Substitutions in a Nanobody Designed Against Alpha-Galactosidase

The target, a flowering-plant alpha-galactosidase (possibly a single domain): MNTAILSLTFVIDTPCYLCGADPDMLEVGNGGMTYKEYRSHFSIWALIKAPLLIGCDIRNMTAETKEILSNQEVIAVNQDPLGVQGRKVHSNGTDGCQQVWAGPLSGNSLSVVLWNRCMQAATITAEWNVIGLEAGTSVSVRDLWQHEVVLNNAVASFSAQLDAHDCRMYVFTPQAALMGNVM

The starting nanobody: QVQLVESGGGLVQAGGSLRLSCAASGSLSNIESMGWYRQAPGKQRELVAVIKSDGTTYYADSVEGRSTISSDNAKNTVYLQLSSLKPEDTAVYYCNAVKLAKDPSGNNREYWGQGTQVTVSS

Predicted structure:
């Protein structure tokens, strides 16, 4: 794997398996993609700790582009002090179009992206044994684009329905029954 | 949408056994898992056991080896068999169900029963 480790959030060249050959490919808001595609790319870039370079005029951004590029929860994953690059951990469907990406975060949390690159809506499932959780671990599931906890108790797997070309980005946080009574 | 009714709680002697039942009714399509949680006084609610739609089961360490979760799909009922009961098993036991959203715009939903008290005396 020809991967450079990121040391700064917004200005670092990195190899990206997702993006092909160009380390500067994250250009949300420059045209050529739908809102769902821009959001998906931003989510994956954040998870893999790629530099978040802005390729559009920030003075004239659409409301959707501004929402994507200013999502502080997604940016916090990119900036996580643990600094561990996330990766694709599972794929399914035609040409691997249903994808699960995961990476550890500080505080024993886990970032997870479910990405539907298929041409049709799909159910995508993250299995604990694939993303590095013990099967009996109960987690809360926070959706970083909805800015809320969307399931308080997920065990062994988590599934979501996704439109074509869309993604969901989550932080999974193990429950306090694991001795961490910091809620 | 989904209603969960627990039964089978009560007072039991230490070392005894108990079977809890959770009857589900309403719109039961796309139930992805059902399970049991418990909450003792002054403590946080904790997982006891979960059964997934594919029949796979998971248990908390505190009850592994002395509990069995099972389902009867004909009756839409999930059971928790507890044996070798200890005073620390005293809690309100709650049934939980997770329903997978049908539409891509929706979220999964959790449903809870009202709980059934289990009291283990020495």
């Amino acid at each position: 794997m020809n991967t450079a480790i990121l040391s700064l959030t917004f200005v670092i060249d990195t190899p990206c398996y997702l993006c092909g050959a160009d380390p500067d490919m994250l250009e949300v808001g420059n045209g050529g993609m739908t809102y769902k595609e821009y959001r998906s790319h931003f989510s994956i870039w954040a998870l893999i700790k790629a530099p978040l370079l802005i390729g559009c005029d920030i003075r004239n951004m659409t409301a959707e582009t501004k929402e994507i590029l200013s999502n502080q929860e997604v940016i916090a994953v990119n900036q996580d002090p643990l600094g561990v690059q996330g990766r694709k951990v599972h794929s399914n469907g035609t040409d691997g179009c249903q994808q699960v990406w995961a990476g550890p975060l500080s505080g024993n949390s886990l970032s997870v992206v479910l990405w539907n690159r298929c041409m049709q809506a799909a159910t995508i499932t993250a299995e604990w044994n694939v993303i590095g959780l013990e099967a009996g671990t109960s987690v809360s599931v926070r959706d970083l684009w909805q800015h809320e906890v969307v399931l308080n108790n997920a065990v062994a797997s988590f599934s979501a329905q996704l439109d074509a070309h869309d993604c969901r980005m989550y932080v999974f946080t193990p429950q306090a029954a694991l001795m961490g009574n910091v809620m | 949408q989904v209603q969960l009714v627990e039964s089978g709680g009560g007072l039991v002697q230490a070392g005894g056994s108990l079977r809890l039942s959770c009857a589900a009714s309403g719109s039961l399509s796309n139930i992805e898992s059902m399970g049991w949680y418990r909450q003792a006084p002054g403590k946080q609610r904790e997982l006891v056991a979960v059964i997934k739609s594919d029949g796979t089961t998971y248990y908390a360490d505190s009850v592994e080896g002395r509990s069995t979760i099972s389902s009867d799909n004909a009756k839409n009922t999930v059971y928790l068999q507890l044996s070798s009961l200890k005073p620390e098993d005293t809690a309100v036991y709650y049934c939980n169900a997770v329903k997978l959203a049908k539409d891509p715009s929706g979220n999964n939903r959790e449903y809870w029963g009202q709980g059934t008290q289990v009291t283990v005396s020495s």

The site consists largely of target strands, notably Val150–Leu151 and Ser157–Leu162, and their adjoining loops. The binder's CDR2 sits against target Ala135 and Val155–Ser157, while CDR3 reaches from target Leu151 to Arg168. Residues are numbered sequentially along each chain, not by an antibody scheme.

All structures and binding effects are computed, not measured. Each mutant is built on and compared with the reference, the best design up to that point.

(1) Tyr58Trp/Asn108Lys alters CDR2, where Tyr58 rests on target Ala135 and Ala156, and CDR3, where Asn108 hydrogen-bonds to the target's Ser159 backbone. Predicted affinity decreases sharply. The mutant cannot be placed reliably on the target; either the bulkier ring or the new charge could be responsible.

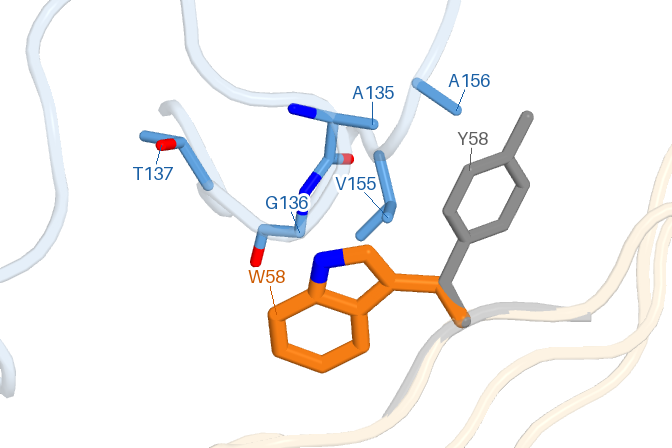
Tyr58Trp overlaid on the reference pose near target Ala135, Val155 and Ala156, with the old side chain gray, the new one orange and target residues blue. Each close-up shows one of several predicted models, with close polar atoms joined by dashes; a bond that most other predictions lack is treated as absent in the text.

(2) Lys102Asp/Ser105Asn changes two CDR3 residues that only graze target Gln161 and Arg168, respectively. Predicted affinity increases, and this mutant becomes the reference. Asp102 remains marginal, and Asn105 brushes target Asp163 and Arg168. Such faint contacts explain little, and neither substitution can be credited alone.

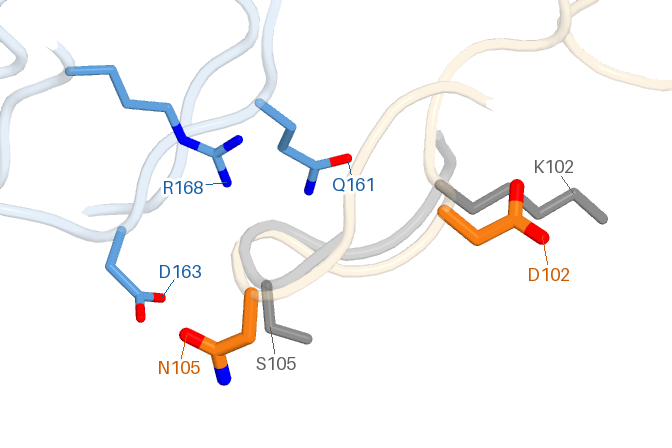
Lys102Asp/Ser105Asn with target Gln161, Asp163 and Arg168.

(3) Asp102Glu/Glu110Tyr lengthens the acid near target Gln161 and replaces a CDR3 glutamate lying against target Leu151. The result is a large decrease in predicted affinity, with no dependable pose. Position 110 is the likelier cause, given its closer contact, but the effects are not separated.

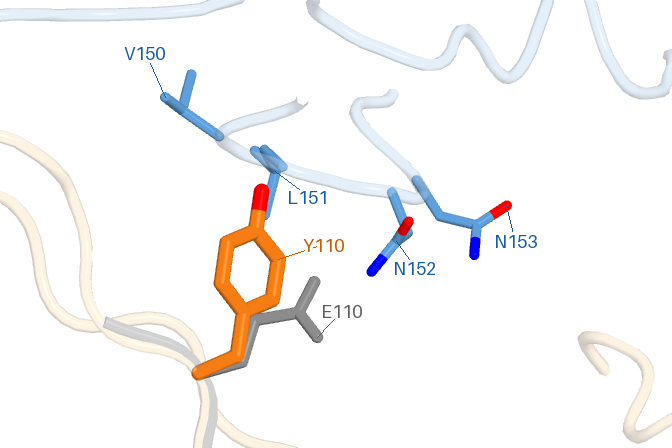
Glu110Tyr overlaid on the reference pose beside target Val150 to Asn153.

(4) Lys52Gln replaces a CDR2 lysine that hydrogen-bonds to target Ser157 and to the backbones of Val155 and Ser157. Predicted affinity decreases steeply. Gln52 keeps a bond to Ser157 but loses both backbone bonds, suggesting that the target's carbonyls need the reach and charged amine of lysine.

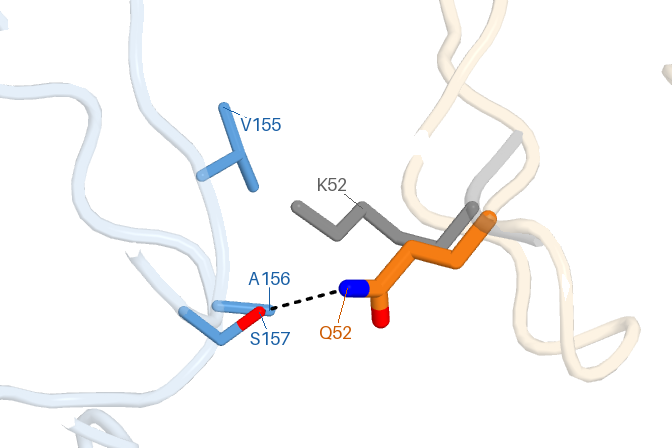
Lys52Gln with target Val155, Ala156 and Ser157.

(5) Asp102Tyr puts an aromatic ring at the position that skims target Gln161. Here predicted affinity decreases. The tyrosine gains no real contact, while binder Gly106 and Asn107 lose their hydrogen bonds to target Arg168. Position 102 may therefore act indirectly, through the loop's shape or charge.

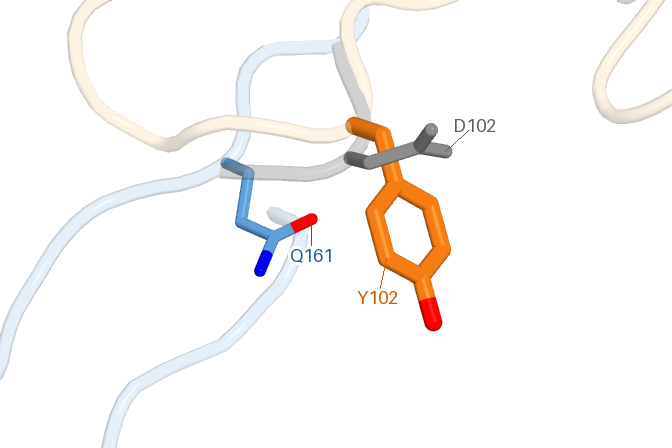
Asp102Tyr beside target Gln161.

(6) Val50Ala shortens a CDR2 side chain in light contact with target Val155. A decrease in predicted affinity follows. Although Ala50 packs against Val155, binder Leu47 leaves target Leu178, and binder Thr57 loses its backbone bond to target Asn181. Valine may serve mainly to support its neighbours.

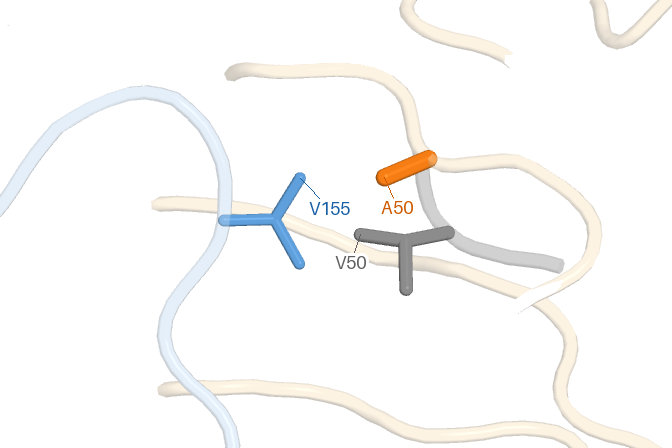
Val50Ala beside target Val155.

(7) Pro104Arg replaces a CDR3 proline that lies across target Gln161, Leu162 and Asp163 and bonds through its backbone to Arg168. Predicted affinity decreases. Arg104 forms a salt bridge with target Asp163 and reaches Ala121, but leaves Leu162, and binder Gly106 and Asn107 release target Arg168. An exposed ion pair apparently does not repay these losses.

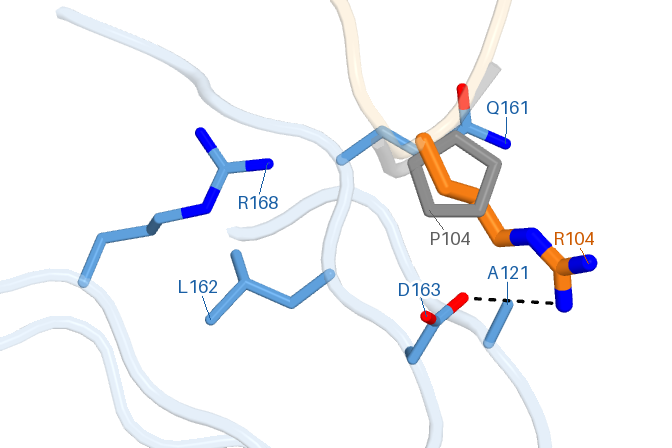
Pro104Arg with target Ala121, Gln161, Leu162, Asp163 and Arg168.

(8) Lys52Tyr/Tyr58Gln changes both the lysine bonded to target Val155 and Ser157 and the tyrosine that now covers target Ala135, Gly136, Val155, Ala156, Leu178 and Gly180. Predicted affinity decreases greatly, and no convincing complex emerges. Losing the amine and the broad ring could each contribute.

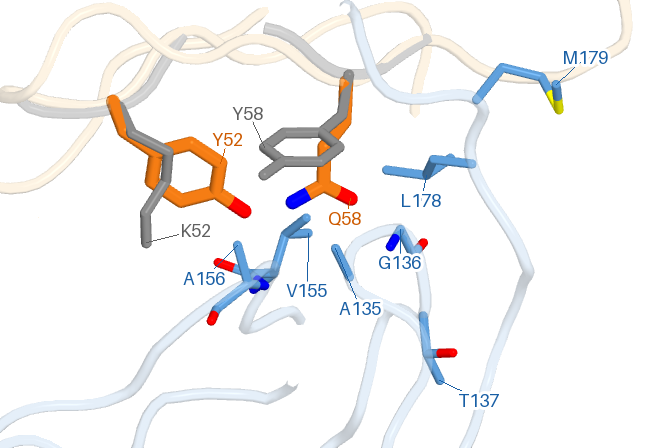
Lys52Tyr/Tyr58Gln overlaid on the reference pose near target Ala135, Val155, Ala156 and Leu178.

(9) Pro104Ile places a branched hydrocarbon where proline meets target Gln161 to Asp163. Predicted affinity is essentially unchanged, and the reference is kept. Ile104 retains the proline's contacts, including the backbone bond to target Arg168, and adds Ala121. With the arginine result, this suggests that nonpolar packing here matters more than the ring itself.

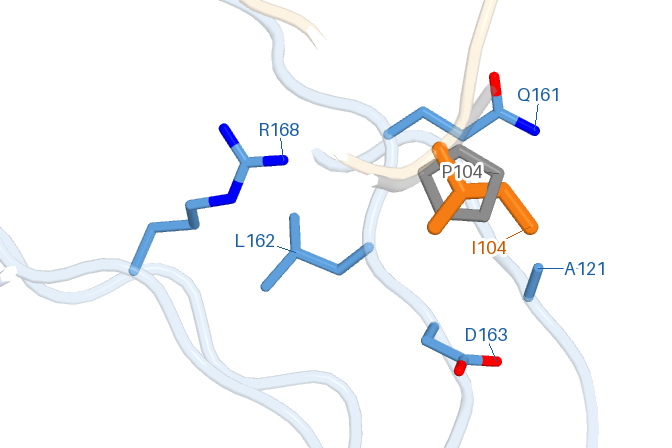
Pro104Ile with target Ala121, Gln161, Leu162, Asp163 and Arg168.

(10) Tyr58Arg/Asn105Asp introduces charges at the tyrosine spanning target Ala135 to Leu178 and at the asparagine just touching target Asp163 and Arg168. The predicted decrease in affinity is large, and the binder's placement becomes uncertain. Arginine probably suits the nonpolar patch poorly, though Asp105 could also repel target Asp163.

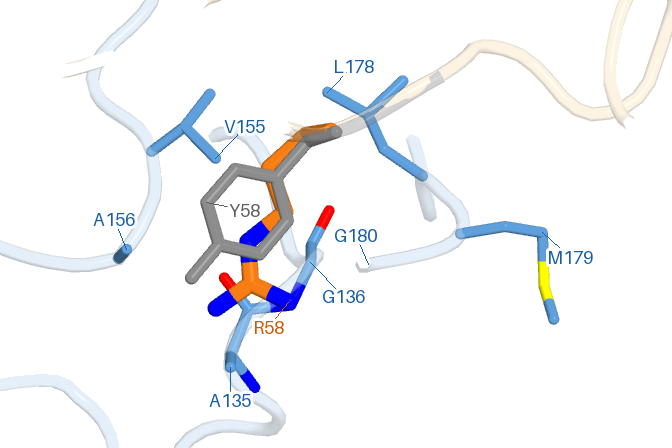
Tyr58Arg overlaid on the reference pose near target Ala135, Val155, Ala156 and Leu178.

(11) Asn108Pro replaces the CDR3 asparagine bonded to the target's Ser159 backbone. Predicted affinity increases, making this the new reference. Pro108 trades that bond for packing on target Val150, Leu151 and Phe158. The loop also resettles: Pro104 gives up its contacts with target Gln161, Leu162 and Arg168, while binder Asp103 and Gly106 bond to target Gln161, and Asn105 to Arg168. Proline plausibly both fits the hydrophobic patch and restrains the loop.

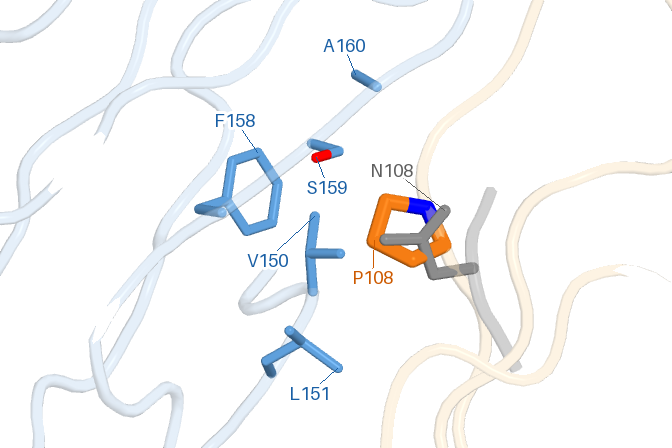
Asn108Pro with target Val150, Leu151, Phe158 and Ser159.

(12) Tyr59Ile alters a CDR2 residue whose backbone pairs with that of target Met179. Predicted affinity decreases markedly. Ile59 holds no stable contact, and the binder's Thr57 bond to target Asn181 and Leu47 contact with Leu178 also disappear. Even a backbone bond can depend on the side chain, perhaps because it sets the local conformation.

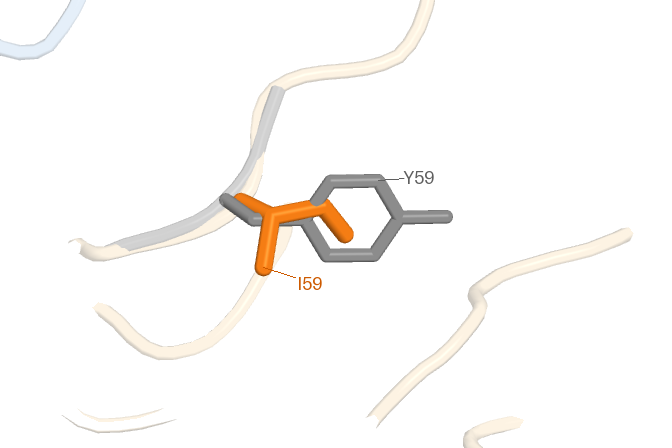
Tyr59Ile, with the reference binder overlaid on the mutant's pose.

(13) Gly106Pro/Glu110Gly replaces the glycine that pairs with the target's Gln161 backbone and removes the side chain resting on target Leu151. Predicted affinity decreases severely, with no credible pose. Proline lacks an amide hydrogen and glycine offers little packing, so either could be at fault.

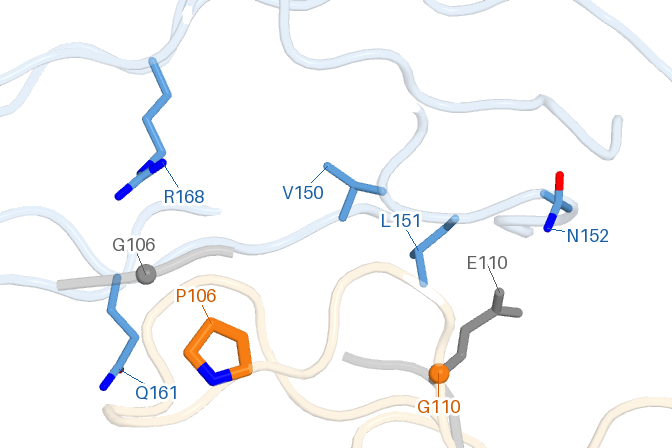
Gly106Pro/Glu110Gly overlaid on the reference pose near target Leu151, Gln161 and Arg168.

(14) Asp103Asn/Pro108Ile neutralizes a residue whose backbone bonds to target Gln161 and replaces the proline on target Val150, Leu151 and Phe158. For this pair, predicted affinity decreases. Ile108 misses Leu151, and binder residues 103 and 106 both lose their bonds to Gln161. The loop seems to slip from its arrangement, although either substitution might cause this.

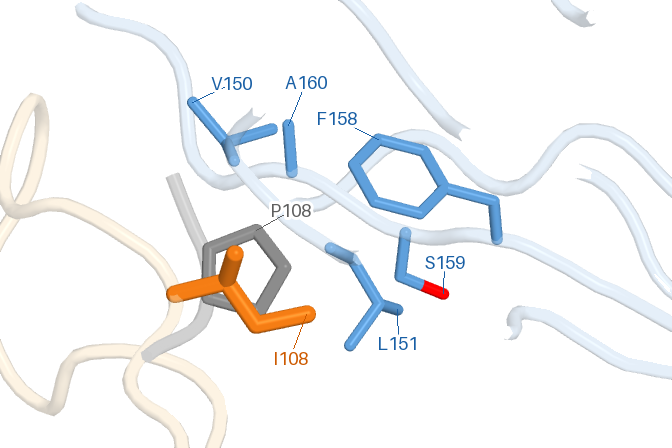
Pro108Ile with target Val150, Leu151, Phe158 and Ser159.

(15) Pro108Phe offers the same target patch, Val150, Leu151 and Phe158, a larger ring. Predicted affinity shows a large decrease. Phe108 keeps Leu151 and Phe158 but not Val150, and the binder shifts, breaking the bonds from Lys52 to target Ser157 and from Thr57 to target Asn181. Hydrophobicity alone seems insufficient; phenylalanine is probably too bulky.

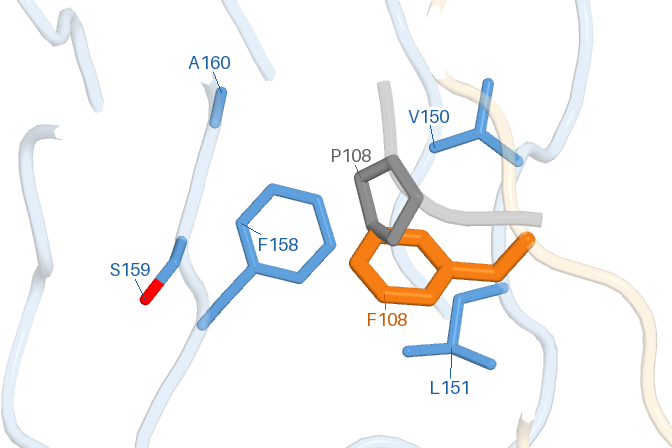
Pro108Phe with target Val150, Leu151, Phe158 and Ser159.

(16) Tyr58Thr shrinks the side chain covering target Ala135, Gly136, Val155, Ala156, Leu178 and Gly180. Predicted affinity decreases substantially. Thr58 reaches only the two alanines, the pose moves, and binder Thr57 and Tyr59 lose their backbone bonds to target Asn181 and Met179. The tyrosine ring appears to hold this edge of the interface in place.

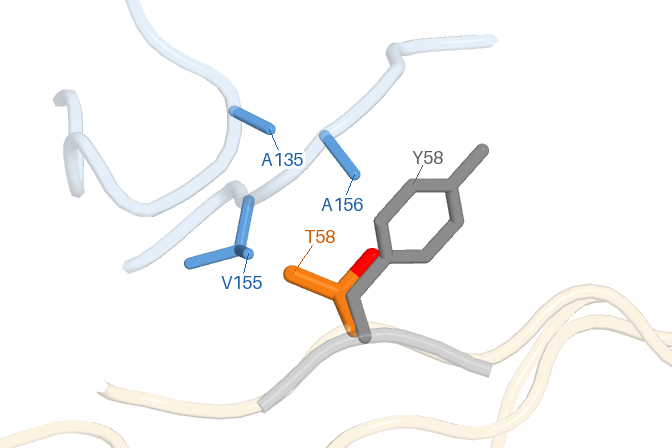
Tyr58Thr near target Ala135, Val155 and Ala156, with the reference binder overlaid on the mutant's pose.

The best design is mutant 11, which carries Lys102Asp/Ser105Asn/Asn108Pro. Its interface is modelled with confidence, and its predicted affinity is far above that of the starting nanobody.

Its sequence: QVQLVESGGGLVQAGGSLRLSCAASGSLSNIESMGWYRQAPGKQRELVAVIKSDGTTYYADSVEGRSTISSDNAKNTVYLQLSSLKPEDTAVYYCNAVKLADDPNGNPREYWGQGTQVTVSS

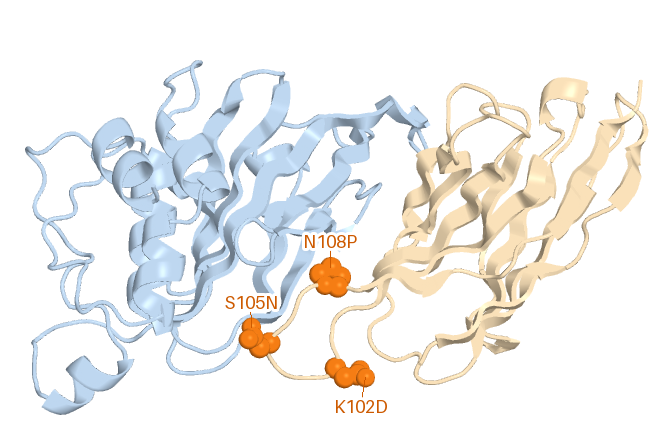
The final complex, with the target pale blue, the binder pale orange and side chains that differ from the start as orange spheres.

For this target, the predictions favor a binder held by both CDR2 and CDR3. In CDR2 they favor Lys52 for the backbone around target Val155, Tyr58 for the nonpolar surface from Ala135 to Leu178, Tyr59 for backbone pairing with target Met179, and valine over alanine at 50. In CDR3 they favor a compact proline at 108 against target Val150, Leu151 and Phe158, with the loop's backbone bonded to target Gln161. Asp102 and Asn105 are favored as a pair, and position 104 accepted isoleucine as well as proline before Pro108 was introduced. Gly106 and Glu110 are safest retained, although they were changed only in double mutants. The predictions disfavor aromatic bulk at 102 or 108, arginine at 104, and shorter side chains at 52, 58 or 59.